The site on this STAS domain-containing protein poses a mixed chemical problem. It is a mostly helical surface on which leucine, valine, alanine and phenylalanine lie beside serines, basic side chains and a glutamate. A binder has to cover the nonpolar groups while offering the polar ones either partners or continued access to water.

Target sequence: MDVEVREQDGAAIVTVEGRIDAASAEGLDEALTGVIGRGTKKVLINLEKAVYMSSSGLRVLLAKFKGLKREEGEMALCAPNADVYKVFTLAGVHEVFPIYMSMDEVFVETSPGRGRTIRFDEAD

Starting design, an 89-residue minibinder: SEVLDFIEKVVNNLSGDSKKSAQKILDEIKRLAADGPLSDEQDDKLLQALADGVEEAIKKGDEKALKFLAGLIKFAVDGDPPEFMARFN

Computed backbone of the complex, before any changes:
């Protein structure tokens, strides 16, 4: 599992590649802890390259979302494949996290000539 | 207490092995909360147990357990764990 972090529009985009299993969930936890520790309050998890989500990975996402919510921050999930999305719907995660089906859905146009921004609170 | 009442109602509507498993999880939550608000470590263990339960229920195709676990996850994440657990006392 590989994790890449980049900043865009005041949010951290954390891209995960590969399997998120018990052995690799720690790497995701460390990456998110680092991002949040820098004071980042808006975190987008890009799952477009993630192929599997274990219970350990689910725990990490739930714990970090809960922690961000206490700090009035936000977390959203993006581009899960069908298998990962099914885990989310069965666990009720889709009622807790904003889930976007593509990176393009994350962005909204705010005004002509100003480009797009990331909108976490309107993912419904 | 409204969310806890809902969760207990869901458990009571389960039967057989599903009810036994859900009752064990509910009892564990009550046991952890008996000493006041959960620490961050206790909260992490709770979220791990809920996530493990989801994985197990998926493997078994246990839709009733999944509905119960999804309710607990929503409650555990949307509520303040210290205030949530204090309601068991």
């Amino acid at each position: 599992m590989d994790v890449e972090v980049r900043e865009q529009d005041g949010a951290a985009i954390v891209t995960v590649e590969g399997r998120i299993d018990a052995a690799s969930a720690e790497g995701l936890d460390e990456a998110l802890t680092g991002v949040i520790g820098r004071g980042t309050k808006k975190v987008l998890i890009n799952l477009e390259k993630a192929v599997y989500m274990s219970s350990s990975g689910l725990r990490v996402l739930l714990a970090k979302f809960k922690g961000l919510k206490r700090e009035e921050g936000e977390m959203a999930l993006c581009a899960p494949n069908a298998d990962v999305y099914k885990v989310f719907t069965l666990a009720g995660v889709h009622e807790v996290f904003p889930i976007y089906m593509s990176m393009d859905e994350v962005f909204v146009e705010t005004s002509p000539g100003r480009g797009r921004t990331i909108r976490f609170d309107e993912a419904d | 207490s409204e969310v806890l009442d809902f969760i207990e109602k869901v458990v009571n509507n389960l039967s057989g092995d599903s009810k036994k498993s859900a009752q064990k999880i509910l009892d564990e939550i009550k046991r952890l909360a008996a000493d006041g608000p959960l620490s961050d470590e206790q909260d992490d263990k709770l979220l791990q147990a809920l996530a493990d339960g989801v994985e197990e229920a998926i493997k078994k195709g246990d839709e009733k357990a999944l509905k119960f676990l999804a309710g607990l996850i929503k409650f555990a994440v949307d509520g303040d764990p210290p205030e949530f657990m204090a309601r068991f006392n």

All structures and outcomes described here are computed, and none comes from an experiment.

The binder initially meets the target with helices 3 and 4. Helix 3 runs past target S55, R59, L62 and K66, while helix 4 lies against L62, F65, L90, A91 and V96. Each variant introduces substitutions into the working design, the highest-ranking binder so far, and is compared with it.

## Variant 1: A51Y+E55R

Binder A51 rests against target S55, L58 and R59, while binder E55 hydrogen-bonds to the side chain and backbone of target S55. With A51Y+E55R, the design ranks far lower. No reliable bound arrangement emerges. Tyrosine may overfill the alanine's space, and arginine cannot accept hydrogen bonds as glutamate does, so either could be responsible.

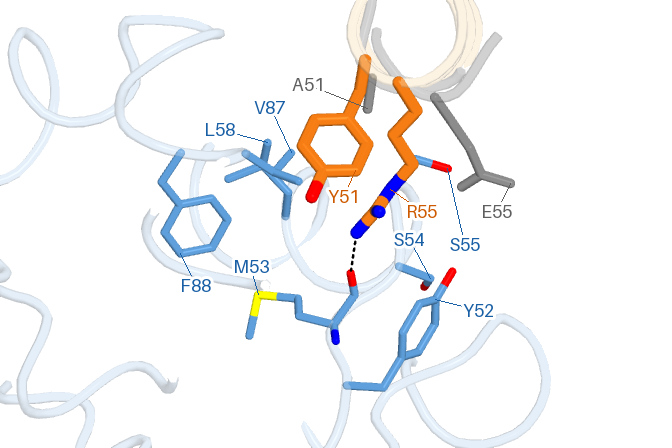
A51Y+E55R, with old side chains in gray, new ones in orange, and target residues including S54, S55 and L58 in blue. In every panel, a dashed line is a polar contact in that particular model; the discussion ignores those that don't recur across predictions.

## Variant 2: L47F+A51S

L47F+A51S enlarges a leucine that touches target L62 and A63 and adds a hydroxyl to the alanine beside target L58. The pair is predicted to weaken binding greatly. The binder's placement becomes uncertain, perhaps because the ring crowds the target helix or because the hydroxyl is buried without a partner.

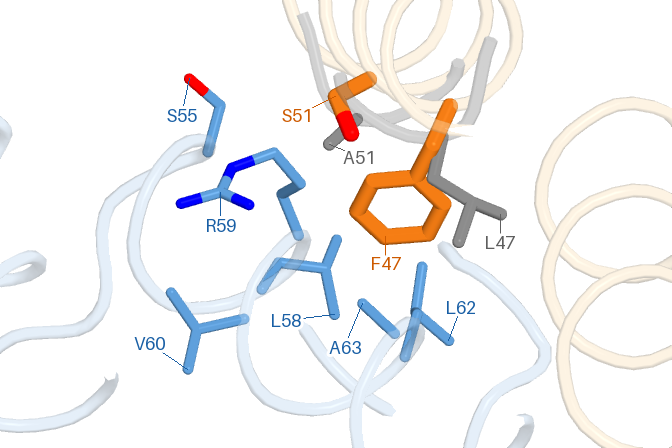
L47F+A51S laid onto the earlier design's pose, near target L58, R59, L62 and A63.

## Variant 3: D44F+I73A

Binder D44 forms a salt bridge with target R59, and binder I73 leans on target L62. Changing both, as D44F+I73A, gives a variant that ranks much lower and has no well-defined complex. Losing a charge pair and nonpolar cover together is a plausible cause, although their shares cannot be separated.

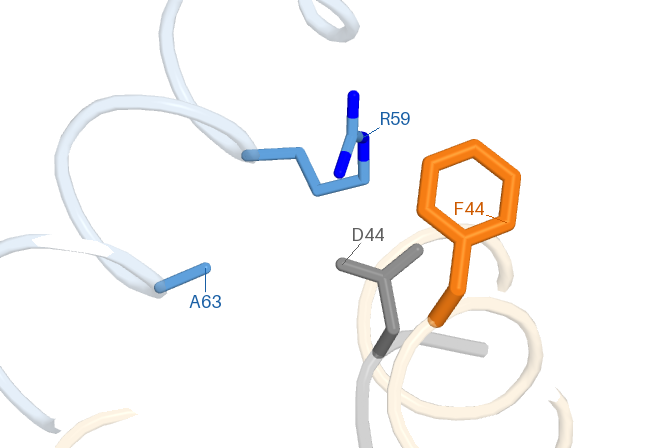
D44F superimposed on the earlier design's pose, with target R59 and A63.

## Variant 4: N12D+V54A

N12D+V54A alters a helix 1 asparagine with no lasting target contact and a helix 3 valine that meets target A91. This variant ranks far higher and becomes the working design. D12 remains out of contact, A54 only grazes A91, and binder K74 gains a hydrogen bond to the backbone of target E95. The smaller side chain may let the helices settle better, though a contribution from D12 cannot be excluded.

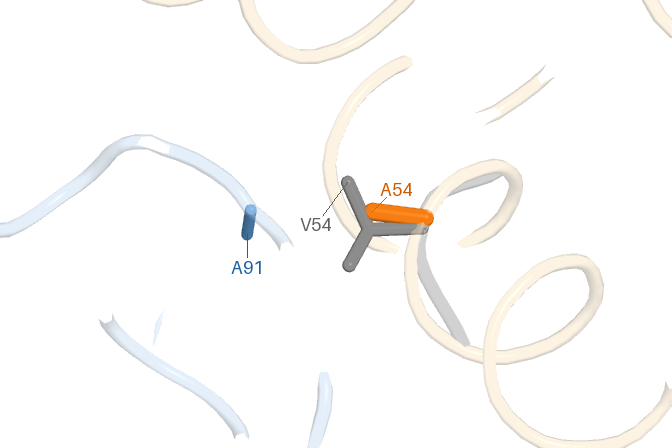
V54A beside target A91.

## Variant 5: D78F

D78F replaces the helix 4 aspartate that pairs with target K69. Predicted binding weakens sharply. The phenylalanine finds no stable partner, and binder R87 loses a salt bridge to target E95. Binder K74 trades its hydrogen bond with E95 for a salt bridge and leaves target V96, while binder V77 gains target L62. This wider rearrangement may matter more than the lost K69 pairing.

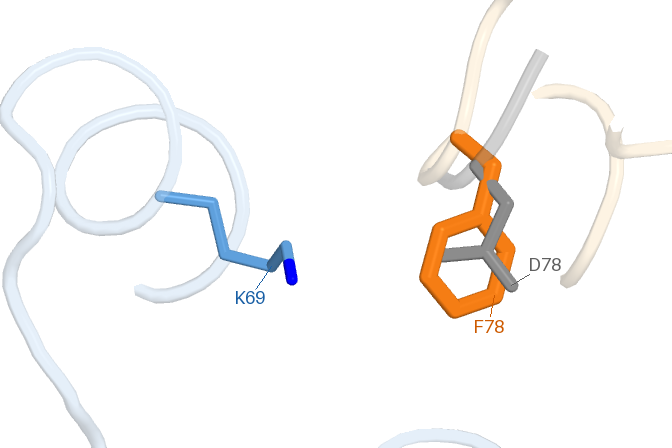
D78F beside target K69.

## Variant 6: P81F

Binder P81, in helix 5, makes no persistent contact with the target. P81F is predicted to strengthen binding and joins N12D+V54A in the working design. F81 also stays out of contact, and the binder gives up A51 packing against target L58, the K74 hydrogen bond to target E95 and the D78 salt bridge to target K69. The contacts do not explain the gain, which might arise within the binder's own fold.

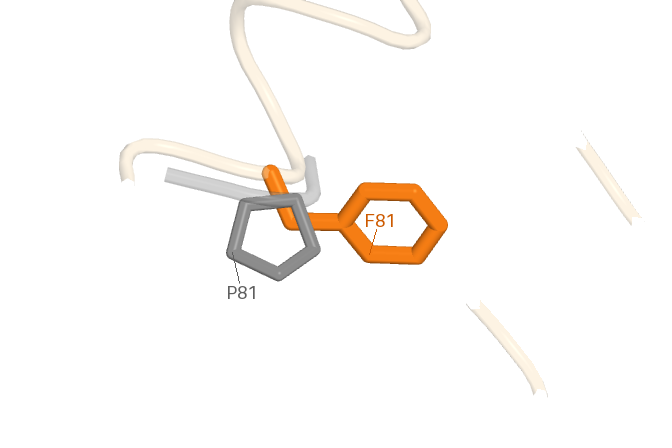
P81F, with no target residue near enough to be drawn.

## Variant 7: D44Q+I58Y

D44Q+I58Y neutralizes the aspartate paired with target R59 and enlarges the isoleucine lying on target V87 and L90. The result ranks far below the working design. Q44 hydrogen-bonds to R59 and Y58 keeps the isoleucine's neighbours, but binder K74 slips off target V96. The cost may lie in the missing charge attraction, the ring's bulk, or both.

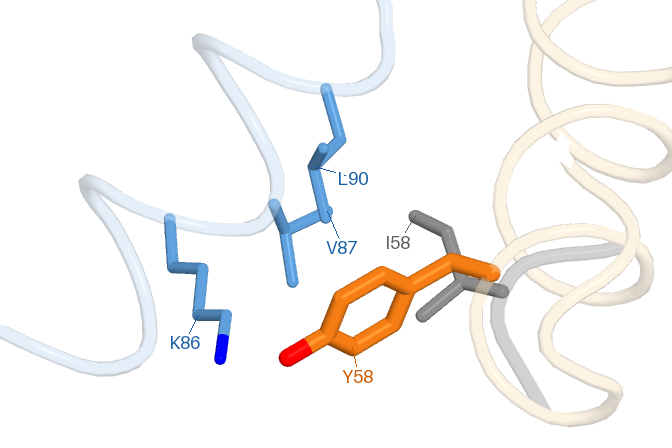
I58Y with target K86, V87 and L90.

## Variant 8: A70V

Binder A70 only brushes target L90, A91 and G92. Enlarging it through A70V lowers the ranking. Valine presses against A91 and G92, and binder A51 regains target L58, but binder I58 and K74 lose target V87 and V96, respectively. The added methyl groups seem to act as a wedge, making local contact at the expense of packing nearby.

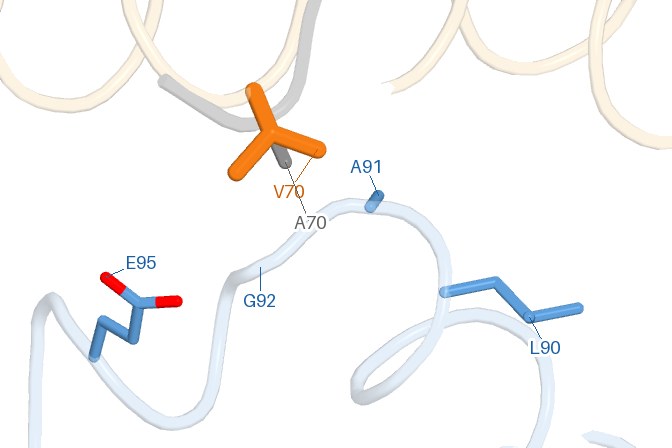
A70V with target L90, A91, G92 and E95.

## Variant 9: K74Y+R87N

Binder K74 lies along target E95 and V96, and binder R87 forms a salt bridge with that glutamate. K74Y+R87N is expected to weaken binding substantially. Tyrosine retains the lysine's packing partners and binder D78 recovers target K69, but N87 disengages. Removing both positive charges near E95 probably leaves its carboxylate poorly compensated.

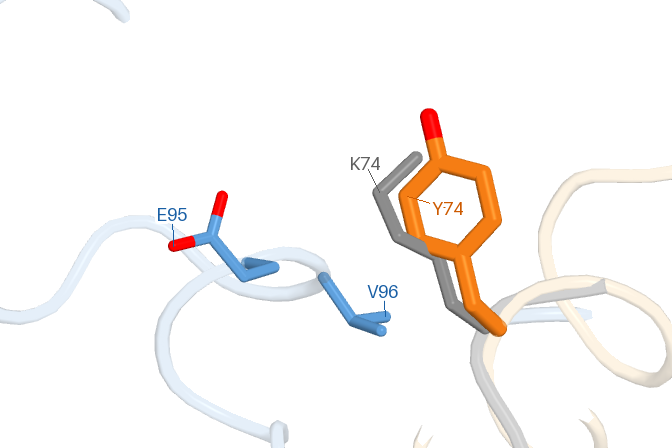
K74Y beside target E95 and V96.

## Variant 10: V77F

V77F puts an aromatic ring in place of the valine touching target F65 and V96. The variant ranks lower. Phenylalanine keeps those neighbours and also reaches target L62 and K66, yet binder K74 loses V96. The ring may prop helix 4 out of position, so touching more of the target need not mean a better fit.

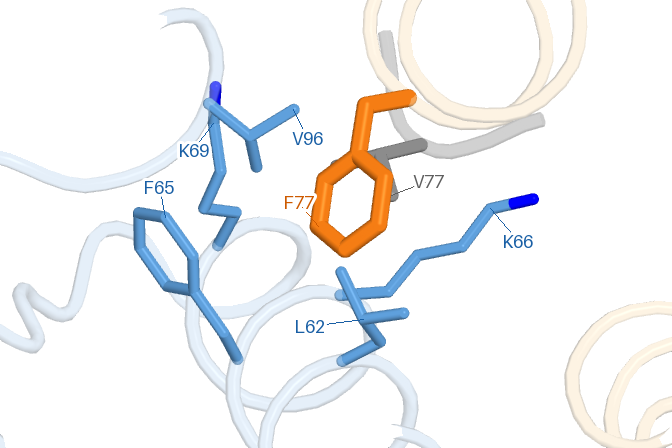
V77F among target L62, F65, K66 and V96.

## Variant 11: L47V+I73Y

Binder L47 and I73 both contact target L62, with L47 also reaching target A63. L47V+I73Y shortens one and enlarges the other, and it ranks much lower. No dependable binding mode is found. Valine may leave a gap, or tyrosine may be too large and polar for the space beside L62.

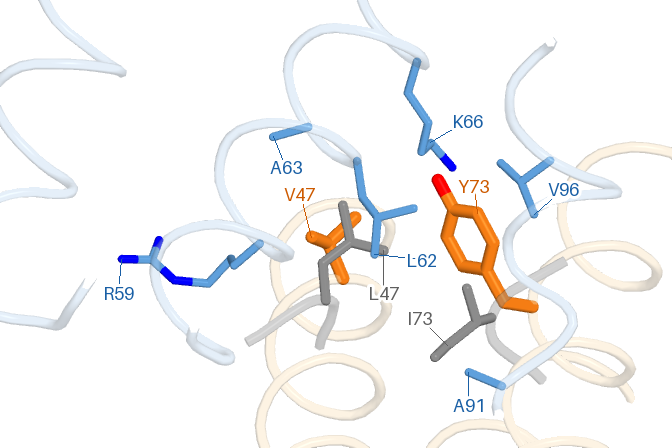
L47V+I73Y with target residues including L62, A63 and V96.

## Variant 12: A51K

In the working design, binder A51 sits against target S55. A51K alone is predicted to weaken binding severely, and the binder can no longer be placed with confidence. Lysine probably lacks room and would bring positive charge near target R59. A need for a small nonpolar residue also fits the earlier tyrosine and serine variants.

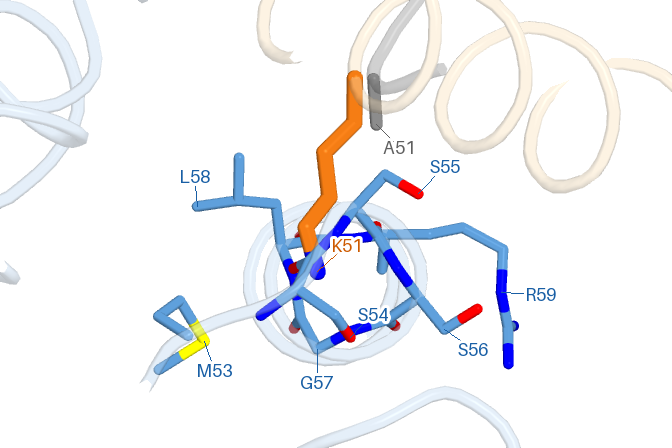
A51K laid onto the earlier design's pose, near target S55, L58 and R59.

## Variant 13: Q48R

Q48R replaces a glutamine that lies against target R59 and hydrogen-bonds to it. The design ranks lower. Arginine still touches R59, but the hydrogen bond gives way to neighbouring positive charges, and binder D44 loses its packing there as binder A51 gains some. Electrostatic repulsion is the likely penalty.

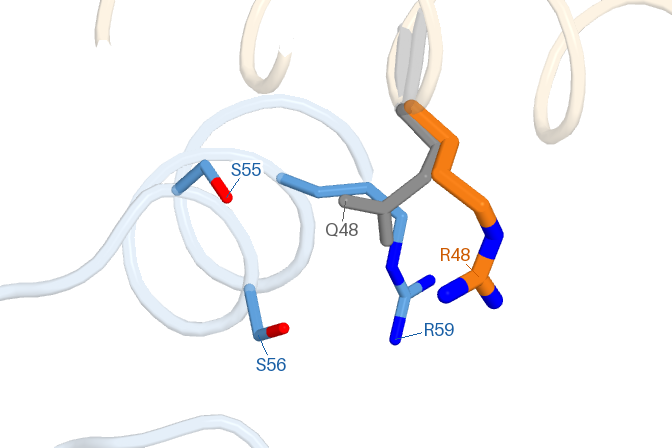
Q48R with target S55, S56 and R59.

## Variant 14: D52Q+D78T

Binder D52 hydrogen-bonds to target S55, whereas binder D78 now scarcely reaches target K69. D52Q+D78T leaves the ranking essentially unchanged and is not carried forward. Q52 only skims S55 and T78 has no regular partner, while binder K74 pairs with target E95 and binder V77 meets target L62. Either the aspartates contribute little or these gains offset their loss.

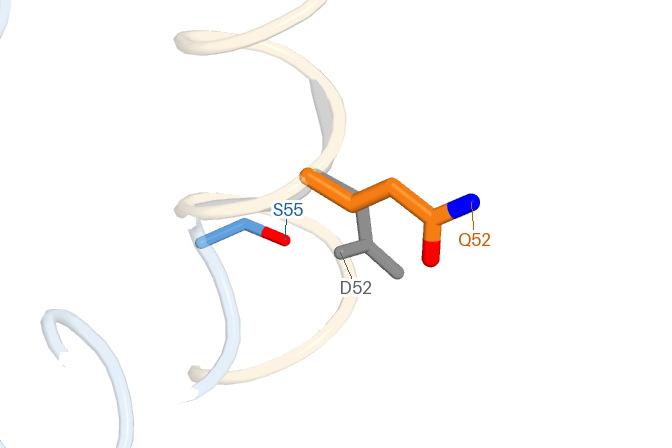
D52Q beside target S55.

## Variant 15: L47I+E56D

L47I+E56D exchanges the leucine on target L62 and A63 for its isomer and shortens a glutamate that has no steady partner. Predicted binding is about the same, so the working design stands. I47 preserves the leucine's contacts and adds target R59, while D56 stays unengaged. Position 47 appears to tolerate different branching when size and aliphatic character are conserved.

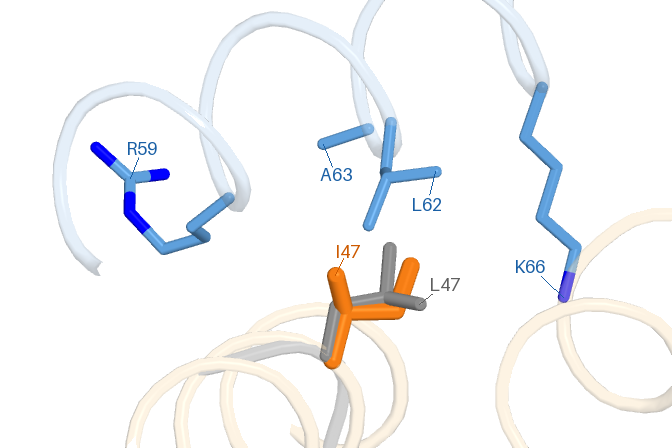
L47I with target R59, L62, A63 and K66.

## Variant 16: V77E+R87K

V77E+R87K changes the valine against target F65 and V96 together with the arginine paired to target E95. It ranks far lower, with no convincing bound structure. Because lysine preserves the charge at 87, the likelier cause is the cost of stripping water from a glutamate on a nonpolar patch, although neither substitution is isolated.

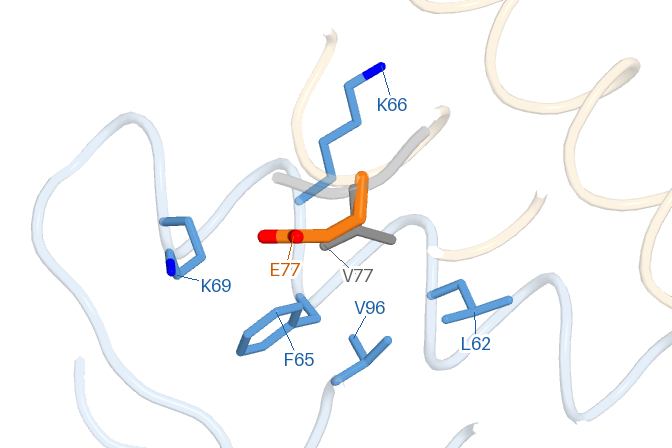
V77E among target L62, F65, K66 and V96.

## Variant 17: D43Q+D52T

Binder D43 makes a salt bridge with target K66, and binder D52 a hydrogen bond with target S55. D43Q+D52T is predicted to weaken binding. Q43 holds K66 through a hydrogen bond only, and T52 hardly meets S55. Since variant 14 tolerates losing D52, the missing charge at 43 is the more probable explanation.

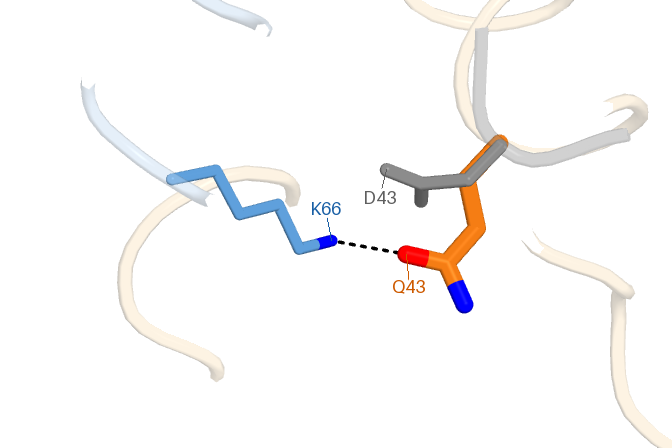
D43Q beside target K66.

## Variant 18: I58W+A70Y

I58W+A70Y introduces rings where isoleucine touches target V87 and L90 and where alanine skirts target L90, A91 and G92. The ranking falls steeply. W58 shifts to target K86 and L90, while Y70 covers the alanine's neighbours and hydrogen-bonds to the backbone of target T89 and L90. These contacts do not account for the loss, but accommodating such bulk may strain the fit.

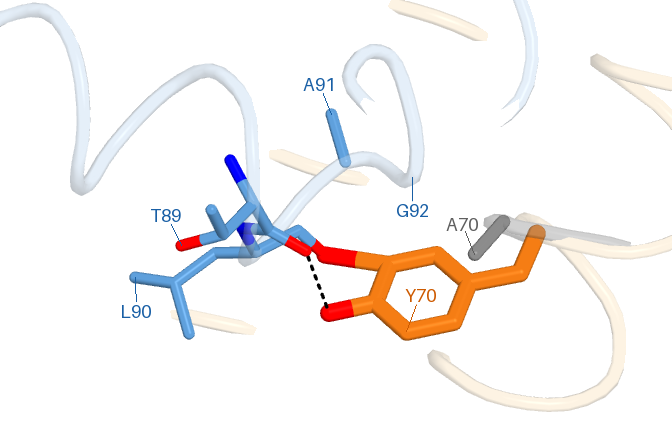
A70Y with target T89, L90, A91 and G92.

## Variant 19: Q48L+A70F

Q48L+A70F removes the amide bonded to target R59 and enlarges the alanine facing target L90, A91 and G92. This variant ranks far lower, and its bound geometry is unresolved. Leucine cannot supply the hydrogen bond, and crowding by phenylalanine would agree with the other enlargements at position 70.

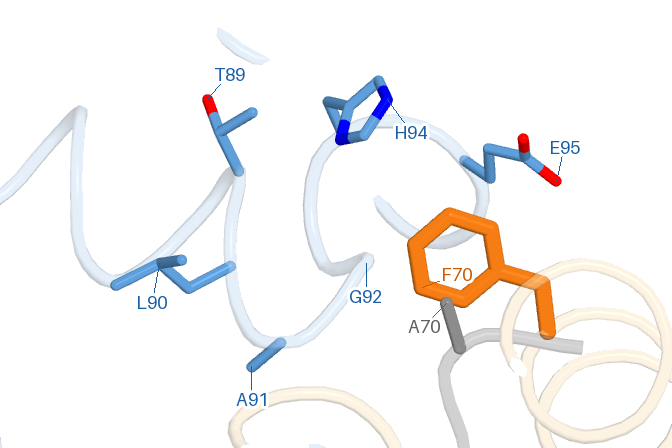
A70F with target residues including L90, A91, G92 and E95.

## The final design and the target's preferences

The best design overall carries N12D+V54A+P81F and ranks far higher than the start, although none of its new side chains makes substantial target contact.

Final sequence: SEVLDFIEKVVDNLSGDSKKSAQKILDEIKRLAADGPLSDEQDDKLLQALADGAEEAIKKGDEKALKFLAGLIKFAVDGDFPEFMARFN

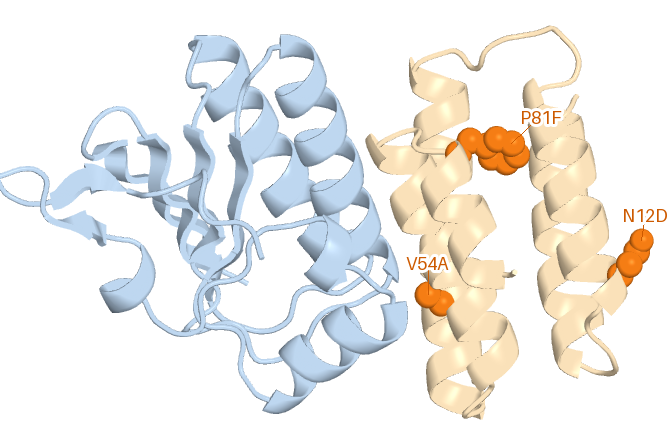
The final complex, with the target in pale blue, the binder in pale orange and the N12D+V54A+P81F side chains as orange spheres.

The predictions favor a core of medium-sized aliphatic side chains on the binder: leucine or isoleucine at 47 and isoleucine at 73 against target L62, isoleucine at 58 against V87 and L90, and valine at 77 against F65 and V96. Alanine is preferred at binder positions 51 and 70, and probably at 54.

Around this core, they favor complementary polar groups. Binder D43 and D44 pair with target K66 and R59, as the untested D40 does with R70. Binder Q48 and E55 hydrogen-bond to target R59 and S55, respectively, and binder K74 and R87 place positive charge near target E95. Binder positions 52 and 78 appear able to accept neutral polar residues.

The modelled results argue against added bulk at 51, 70 and 77, positive charge facing target R59, and phenylalanine at 78. Less directly, the paired substitutions discourage aromatic rings at 47, 58 and 73, charge within the nonpolar core, and neutralizing the acids at 43 and 44.